# Mutating a minibinder against an RNase H domain protein

The target is an RNase H type-1 domain-containing protein from Candidatus Peregrinibacteria.

Target sequence: MGGTLNLYTDGGSRGNPGQAAIACVIEDPARGILLKEYAEVIGIETNNVAEYRALIEGLRIAKRYHPNKLVCHLDSELIVRQLNGTYRVKMEHLKQFVDEVQELAQSFSDITFVHIPREDNHRADALVNKALDNHPSPKYGS

Starting binder sequence: MTEILRIKFYLEGKKLILEEEFKGEIKRNEVDLSDEEVKKLKKNLEPYKDESGIPGVFSEEIEMEPSGDKDEVAINLLVDAVFEANR

Co-folded model of the target and the binder:
């Protein structure tokens, strides 16, 4: 018997473009437990690319838990609308990210993407900031 | 209910123009570019056309909640286009 898992993702950069990181949080709400936290610096990227890469990595990790339903929470309204098909993505490099998310989504029997306010994504946001704090921009190096 | 954010960005001489329309309000911003930046952006914008078929114009219509951060969305898409052009 599988259940529903919640995935929270966040991608951010310091500057846009800037040094970027991604994070995801996976929880089992029925059991009230945290299954996974992950974060990674990804180099210089835009805000939108970081958000997409966070979701892609979050989906890869979530796949390992084999949920019956996955609810993906993002604080990017643009990306949620791009994924839910209410507007067609015209920018070519963003299209490739949409295609990759859609391919990964086929691995889940029931998956949804929902937009949440940034304050409701605080755990993923904190992980992004922690990753960036531990890997400061190499501007005036040591 | 949702509202439509309409954006366009294009070159005008050595300036990159960002036009936003949301809830009937129109906002225009300009960024001065170097000669090299103009050359790269002109090439990367060339495949895009506005609704009348005028080339060199990136345009999008994006559904948003009325309380959505339209400026953040518009600026992020502009940065996406500029960053890809400079790769």
């Amino acid at each position: 018997m599988g259940g529903t898992l919640n995935l929270y993702t966040d991608g951010g950069s310091r500057g846009n473009p800037g040094q970027a990181a991604i994070a995801c949080v996976i929880e089992d709400p029925a059991r009230g437990i945290l299954l996974k936290e992950y974060a990674e610096v990804i180099g210089i990227e835009t805000n939108n690319v970081a958000e997409y890469r966070a979701l892609i990595e979050g989906l890869r990790i979530a796949k390992r838990y084999h949920p019956n339903k996955l609810v993906c929470h993002l604080d990017s309204e643009l990306i949620v609308r791009q994924l839910n098909g209410t507007y067609r993505v015209k920018m070519e490099h963003l299209k490739q990210f949409v295609d990759e998310v859609q391919e990964l989504a086929q691995s889940f029997s029931d998956i949804t993407f929902v937009h949440i306010p940034r304050e409701d994504n605080h755990r993923a946001d904190a992980l992004v900031n922690k990753a960036l704090d531990n890997h400061p921009s190499p501007k005036y190096g040591s | 209910m949702t509202e439509i954010l309409r954006i366009k960005f294009y070159l005008e001489g050595k300036k990159l123009i960002l036009e936003e329309e949301f809830k009937g309000e129109i906002k225009r911003n300009e960024v001065d570019l170097s000669d090299e930046e103009v050359k790269k952006l002109k090439k990367n914008l060339e495949p895009y056309k506005d609704e009348s078929g005028i080339p060199g114009v990136f345009s999008e219509e994006i559904e948003m909640e009325p309380s959505g951060d339209k400026d953040e969305v518009a600026i992020n898409l502009l940065v996406d286009a500029v960053f890809e052009a400079n790769r």

Every structure and effect described here is a computed prediction, with nothing measured in a lab.

## Met64Val

Met64, on the binder's fourth strand, only grazes the target's Glu77 and Arg81. Replacing it with valine is predicted to be very harmful, and the starting design remains the running best. The mutant cannot be placed reliably on the target. Such faint contacts do not explain so large an effect, though methionine may support the binder's own packing.

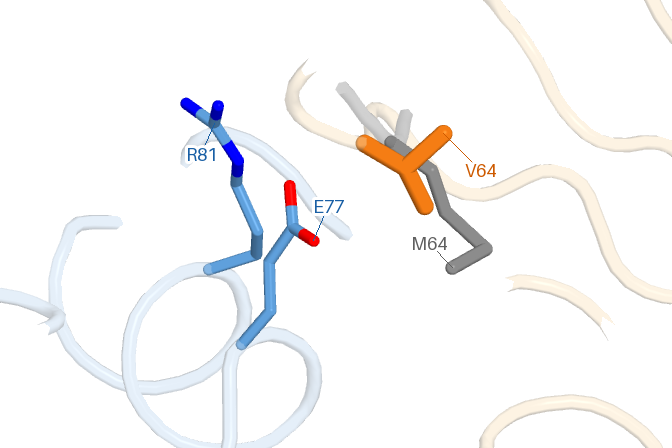
Met64Val, with the old side chain in gray, the new one in orange, and target residues Glu77 and Arg81 in blue. Throughout, dashed lines are the polar contacts of just the one model drawn; the text goes by what most predictions agree on, which may be fewer bonds.

## Val73Ile/Val79Tyr

Both valines lie on the binder's second helix, Val73 against the target's Leu78 and Val79 against its Asn16. The pair of mutations is predicted to be strongly harmful and is dropped. No dependable complex emerges. The larger side chains may crowd the helix away from the target, but neither can be blamed individually.

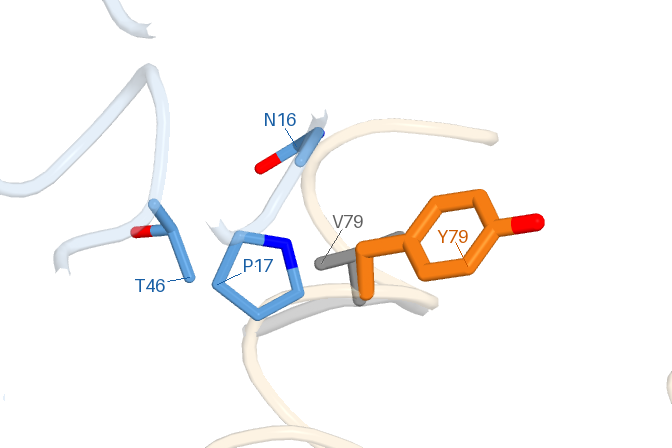
Val79Tyr beside target residues Asn16, Pro17 and Thr46.

## Met64Lys/Phe83Thr

Binder Met64 lightly touches target Glu77 and Arg81, while Phe83, on the second helix, rests on target Pro17, Ile44 and Thr46. Changing both is predicted to do severe harm, so the running best stands. The binder's position becomes uncertain. Threonine probably cannot cover the patch as an aromatic ring does, although the lysine may also contribute.

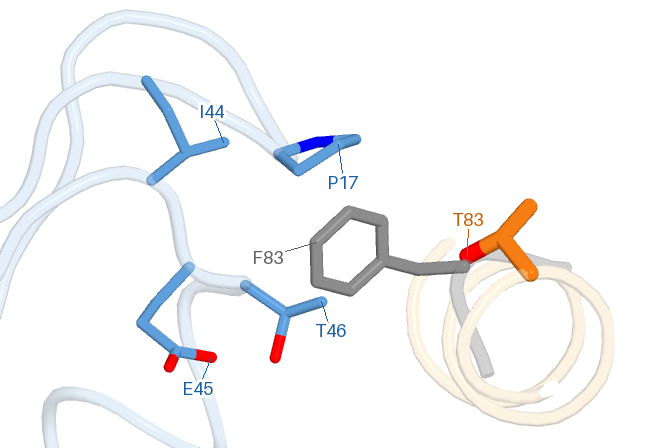
Phe83Thr, overlaid on the earlier design's pose, with target Pro17, Ile44, Glu45 and Thr46.

## Pro47Lys/Phe58Ile/Glu65Asp/Ala81Leu

Pro47, in the binder's first helix, has no lasting target contact. Phe58, on the fourth strand, lies against target Lys90 and Met91, and Ala81, on the second helix, brushes that same methionine. The binder's loop residue Glu65 forms a salt bridge with target Arg81. It also makes a backbone hydrogen bond to target Glu77 and presses against it, bringing two negative charges close.

Together, the four mutations are predicted to be very helpful, and this mutant becomes the running best.

Asp65 keeps the backbone bond but loses both the salt bridge and the close approach of like charges. Ile58 touches only target Met91, Leu81 just grazes it, and Lys47 has no steady partner. Elsewhere, binder Tyr48 settles against Met91, binder Glu60 bonds to that residue's backbone, and binder Glu84 nears the like-charged target Glu45. Reduced repulsion at Glu77 and a better fit around Met91 are plausible reasons, but no single mutation can take the credit.

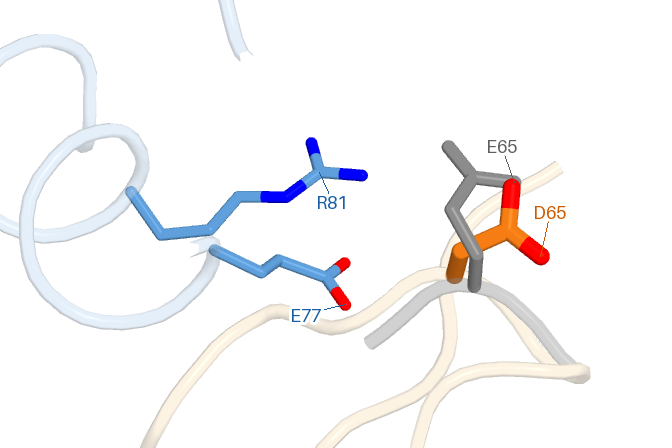
Glu65Asp with the target's Glu77 and Arg81.

## Glu84Thr

In the new running best, Glu84 on the second helix leans on target His93 and sits near target Glu45. Threonine here is predicted to be harmful and is not kept. It still touches His93, and binder Glu63 gains a backbone hydrogen bond to target Arg81, so the contacts do not explain the loss. One possibility is that threonine, which branches next to the backbone, suits a helix less well.

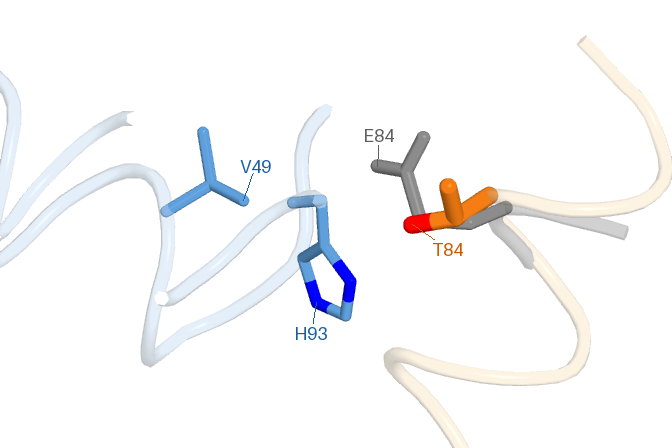
Glu84Thr near target Val49 and His93.

## Phe9Ile

From the binder's first strand, Phe9 reaches the target's Met91. The change to isoleucine is predicted to be harmful, leaving the running best in place. Ile9 scarcely reaches the methionine, which suggests that the larger ring supplies useful nonpolar contact.

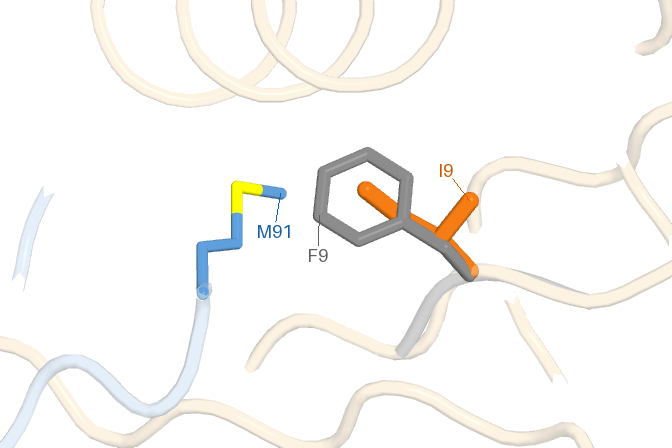
Phe9Ile next to target Met91.

## Gly68Ser

Gly68 sits in a binder loop, in marginal contact with target Glu77. Serine is predicted to be harmless, with no clear gain, and is not carried forward. Ser68 hydrogen-bonds to Glu77, binder Glu63 gains a backbone bond to target Arg81, and binder Asp80 bonds to target His93. Extra hydrogen bonds need not improve a design, perhaps because polar groups give up bonds to water to form them.

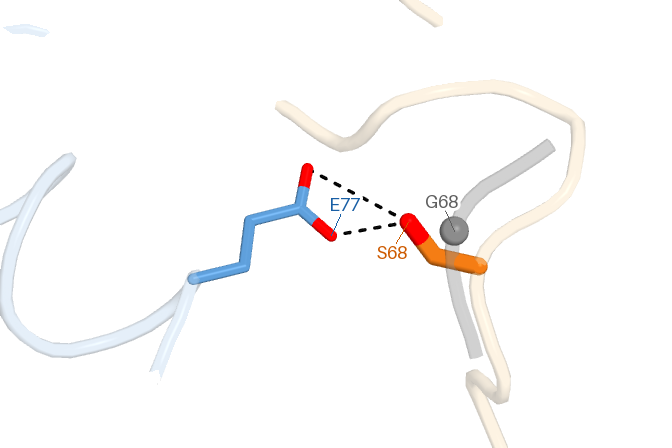
Gly68Ser alongside target Glu77.

## Glu60Trp/Arg87His

Glu60, on the binder's fourth strand, hydrogen-bonds to the backbone of target Lys90 and Met91 and lies against Lys90. The binder's last residue, Arg87, forms a salt bridge with target Glu45. This double mutation is predicted to be highly harmful and is set aside.

Trp60 touches Met91 without making the hydrogen bonds, and His87 has no steady partner. Among other shifts, binder Phe9, Val73 and Asp80 lose their packing against target Met91, Leu78 and Thr46, respectively. Losing either polar anchor could account for the damage.

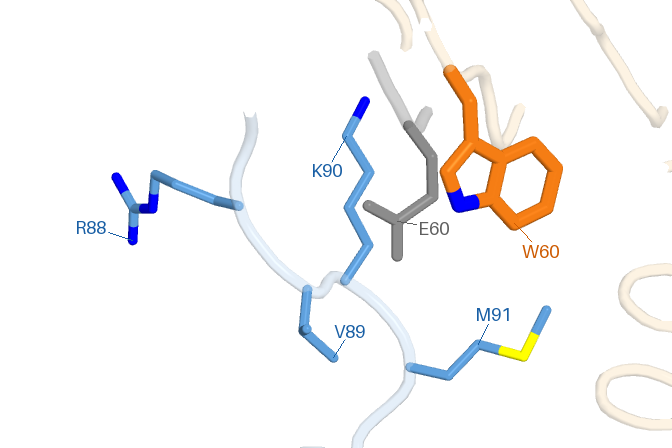
Glu60Trp with target Arg88, Val89, Lys90 and Met91.

## Arg87Ala

This mutant changes only binder Arg87, the partner of target Glu45. The predicted effect is very harmful, so arginine stays. No reliable bound arrangement is found. Alanine has neither charge nor reach, so the result suggests that the salt bridge helps secure this end of the binder.

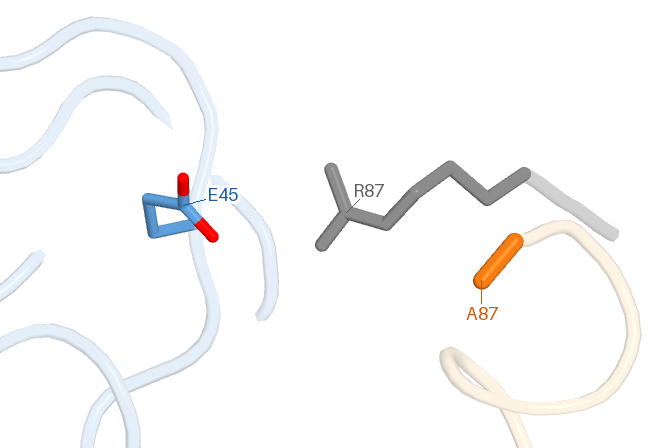
Arg87Ala and the target's Glu45.

## Ser59Trp/Val73Lys

Ser59, on the fourth strand, makes a backbone hydrogen bond to target Lys90, and binder Val73 meets target Leu78. These mutations are predicted to be severely harmful together, and neither is retained. The mutant has no well-defined position on the target. A bulky ring might disturb the strand's approach, or a charge might sit poorly against leucine.

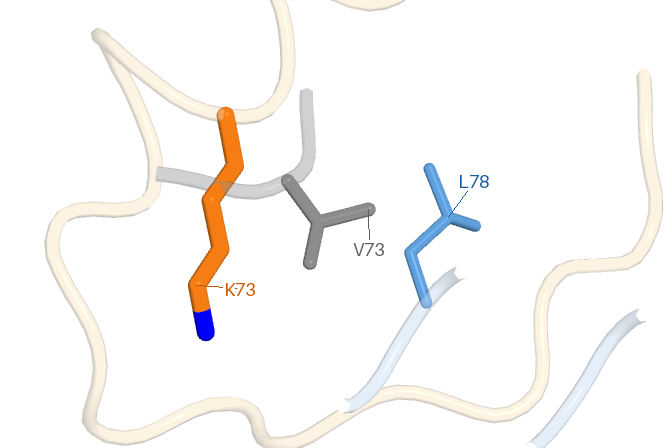
Val73Lys, superimposed on the earlier design's pose, with target Leu78.

## Glu60Asp/Glu61Phe/Met64Val/Val73Gly

On the binder's fourth strand, Glu60 bonds to the target backbone at Lys90 and Met91, Glu61 skims target Tyr87, and Met64 skims target Glu77 and Arg81. On the second helix, Val73 contacts target Leu78. Mutating all four is predicted to be very harmful, and the running best is unchanged.

The complex is too uncertain for contacts to be read. Met64Val was already damaging alone in the starting design. Shortening residue 60 and putting flexible glycine in a helix may add to the cost.

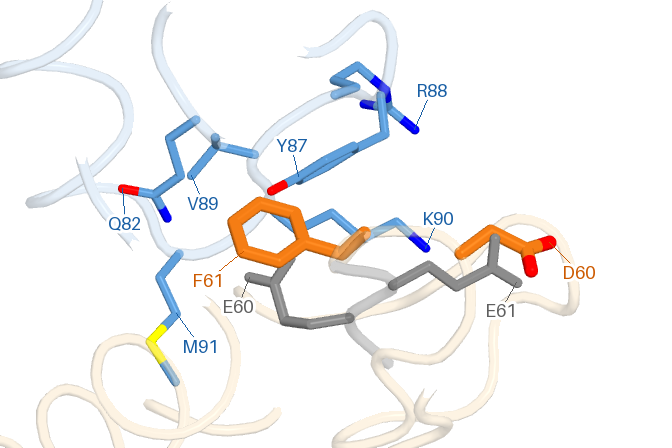
Glu60Asp and Glu61Phe, overlaid on the earlier design's pose, with target Gln82 and Tyr87 through Met91.

## Glu60Trp

Here binder Glu60, with its bonds to the backbone of target Lys90 and Met91, is mutated alone. Tryptophan is predicted to be strongly harmful and is rejected. Trp60 again rests on Met91 without those bonds. Because binder Arg87 is intact, this mutation is sufficient for a large loss, probably because the ring cannot accept backbone hydrogen bonds as a carboxylate does, or is too bulky.

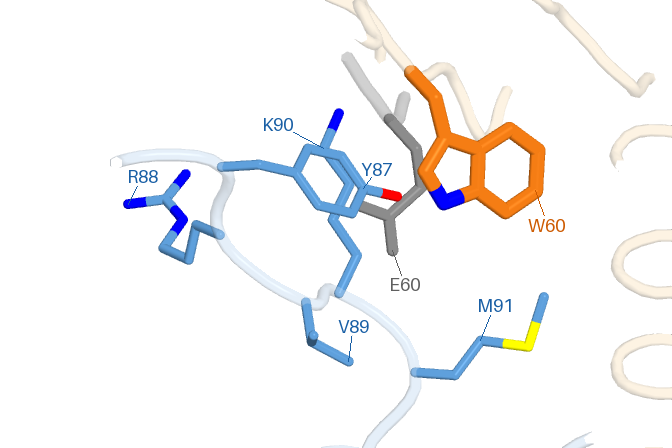
Glu60Trp beside the target stretch from Tyr87 to Met91.

## Glu84Val

Binder Glu84, which touches target His93 near target Glu45, now becomes valine. The mutation is predicted to be harmful, so glutamate remains. Val84 keeps the His93 contact, binder Asp80 gains a hydrogen bond to that histidine, and binder Glu63 gains a salt bridge and a backbone bond to target Arg81. These gains leave the decline unexplained. Valine branches as threonine does, again hinting at a cost to the helix.

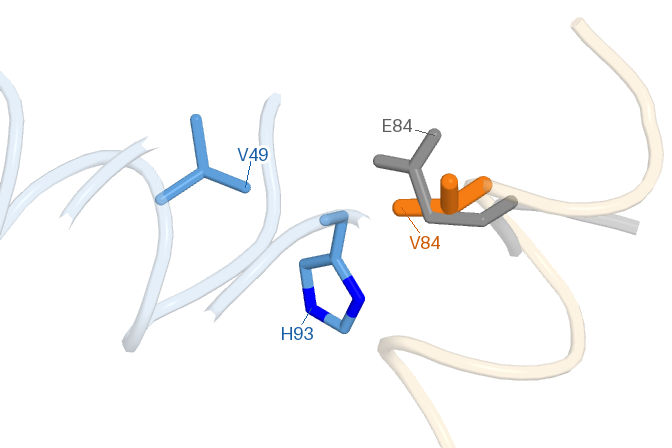
Glu84Val with target Val49 and His93.

## Ile58Leu/Val79Ser/Asp80Ser/Phe83Leu

Binder Ile58 contacts target Met91. Along the second helix, Val79 meets target Asn16, and Phe83 covers target Pro17, Ile44 and Thr46. Between them, Asp80 hydrogen-bonds to target Thr46 and Asn48 and touches target His93. The combination is predicted to do great harm and is discarded. No trustworthy placement results, possibly because three neighboring contacts on the helix are weakened at once.

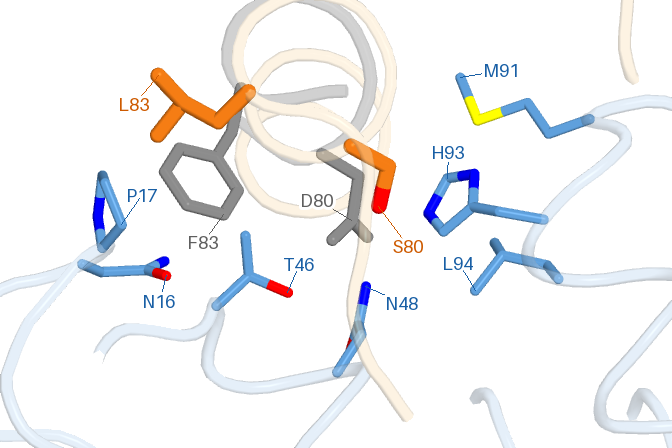
Asp80Ser and Phe83Leu, laid onto the earlier design's pose, with target residues including Pro17, Thr46, Asn48 and His93.

## Asp80Gly

Binder Asp80 nestles among target Thr46, Asn48 and His93, bonding to the first two. Removing its side chain is predicted to be very harmful, and the running best holds. The binder no longer takes a definite position. Glycine cannot make those side-chain bonds and tends to loosen helices, and both effects may matter.

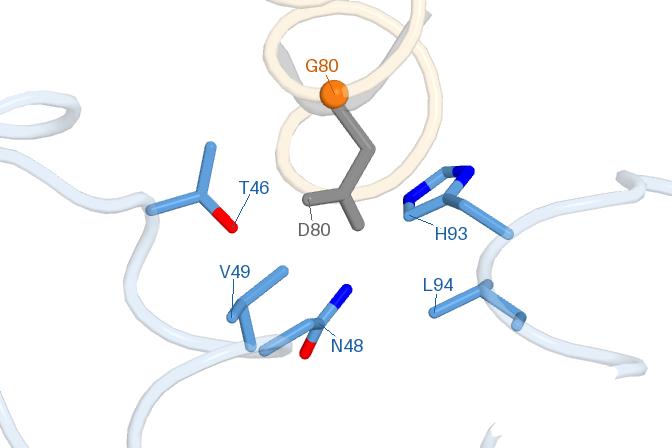
Asp80Gly, overlaid on the earlier design's pose, with target Thr46, Asn48, Val49, His93 and Leu94.

## Ile58Phe

Ile58, on the fourth strand, touches target Met91, and this mutation restores the starting residue. It is predicted to be helpful, making this mutant the running best. Phe58 spans both Lys90 and Met91 of the target, and binder Asp80 gains a hydrogen bond to target His93. Binder Phe9 loses its packing against Met91, and binder Glu60 its bond to the Met91 backbone. The ring's broader coverage seems to outweigh those losses, showing that a favorable group of mutations can carry an unfavorable member.

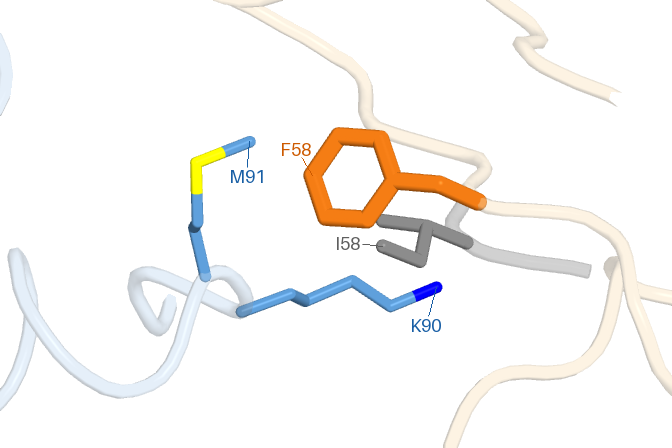
Ile58Phe with target Lys90 and Met91.

## Phe83Asp/Glu84Ala

On the second helix, Phe83 covers target Pro17, Ile44 and Thr46, while Glu84 meets target His93. Predicted to be highly harmful, the pair is not adopted. Asp83 touches only Thr46, whereas Ala84 still reaches His93. Binder Asp80 now contacts target Met91 but loses its packing against Thr46 and its bond to His93. Putting a charge on a largely nonpolar patch is a likely cause, though the two mutations are not separated.

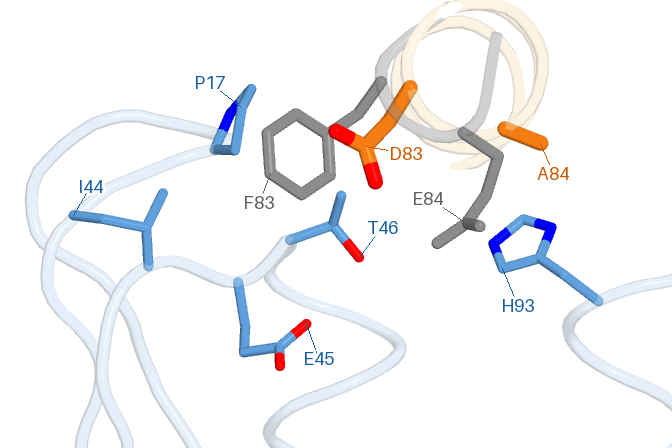
Phe83Asp and Glu84Ala with target Pro17, Ile44, Glu45, Thr46 and His93.

## Thr2Leu/Asp65Ser

Both positions lie in binder loops, where Thr2 grazes target Arg81 and Asp65 makes a backbone hydrogen bond to target Glu77. The two mutations are predicted to be helpful and enter the running best.

Leu2 lies against Arg81, and Ser65 keeps the backbone bond while adding another hydrogen bond to Glu77. Binder Ile4 and Glu61 now rest on target Tyr87, and binder Glu63 bonds to target Thr86. A neutral hydroxyl probably suits Glu77 better than an acid, and leucine may suit the nonpolar stem of arginine, but their separate shares are unknown.

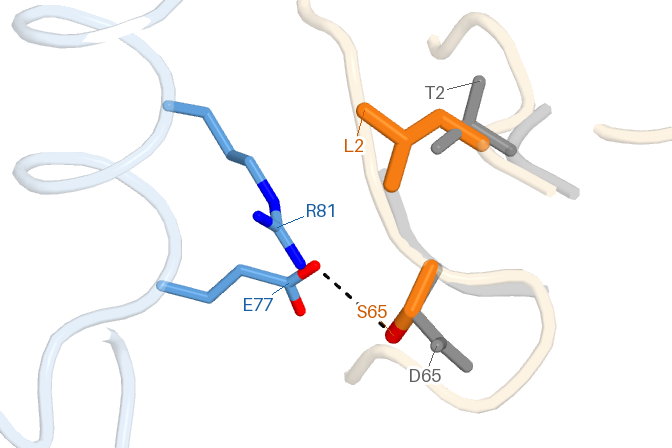
Asp65Ser and Thr2Leu with target Glu77 and Arg81.

## The resulting design: Thr2Leu/Pro47Lys/Glu65Ser/Ala81Leu

That last mutant is the best overall. It differs from the start at four positions, is predicted to be far better, and has a confidently modelled interface. In this complex, binder Lys47 contacts target Glu92, and binder Leu81 contacts target Met91.

Final binder sequence: MLEILRIKFYLEGKKLILEEEFKGEIKRNEVDLSDEEVKKLKKNLEKYKDESGIPGVFSEEIEMSPSGDKDEVAINLLVDLVFEANR

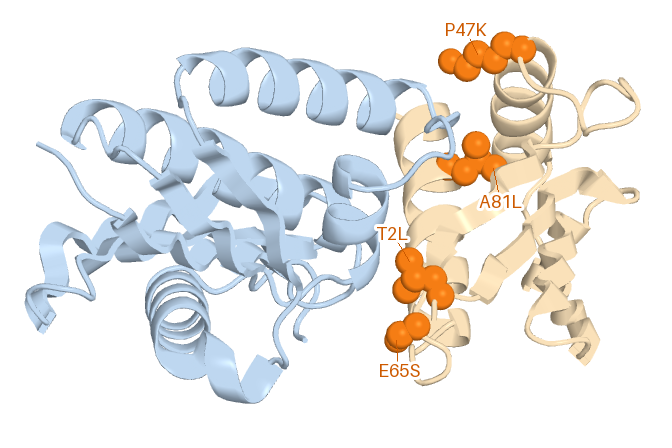
The whole final complex, with the target in pale blue, the binder in pale orange, and side chains that differ from the start as orange spheres.

## What this target wants from a binder

Along the binder's second helix, the predictions favor an aspartate at 80 to bond with target Thr46, Asn48 and His93, and just past the helix an arginine at 87 to pair with target Glu45. They also appear to favor an aromatic ring at 83 over target Pro17 and Ile44, and compact nonpolar residues at 73 and 79, although these positions change only in combinations.

On the fourth strand, phenylalanine at 58 is preferred over isoleucine for covering target Lys90 and Met91. In the loops, the favored pairing is a small neutral hydrogen-bond donor at 65, facing target Glu77, with leucine at 2 against target Arg81.

The predictions argue against valine for the binder's Met64, isoleucine for Phe9, tryptophan for Glu60, and threonine or valine for Glu84. They also strongly disfavor stripping the side chains from binder Asp80 and Arg87.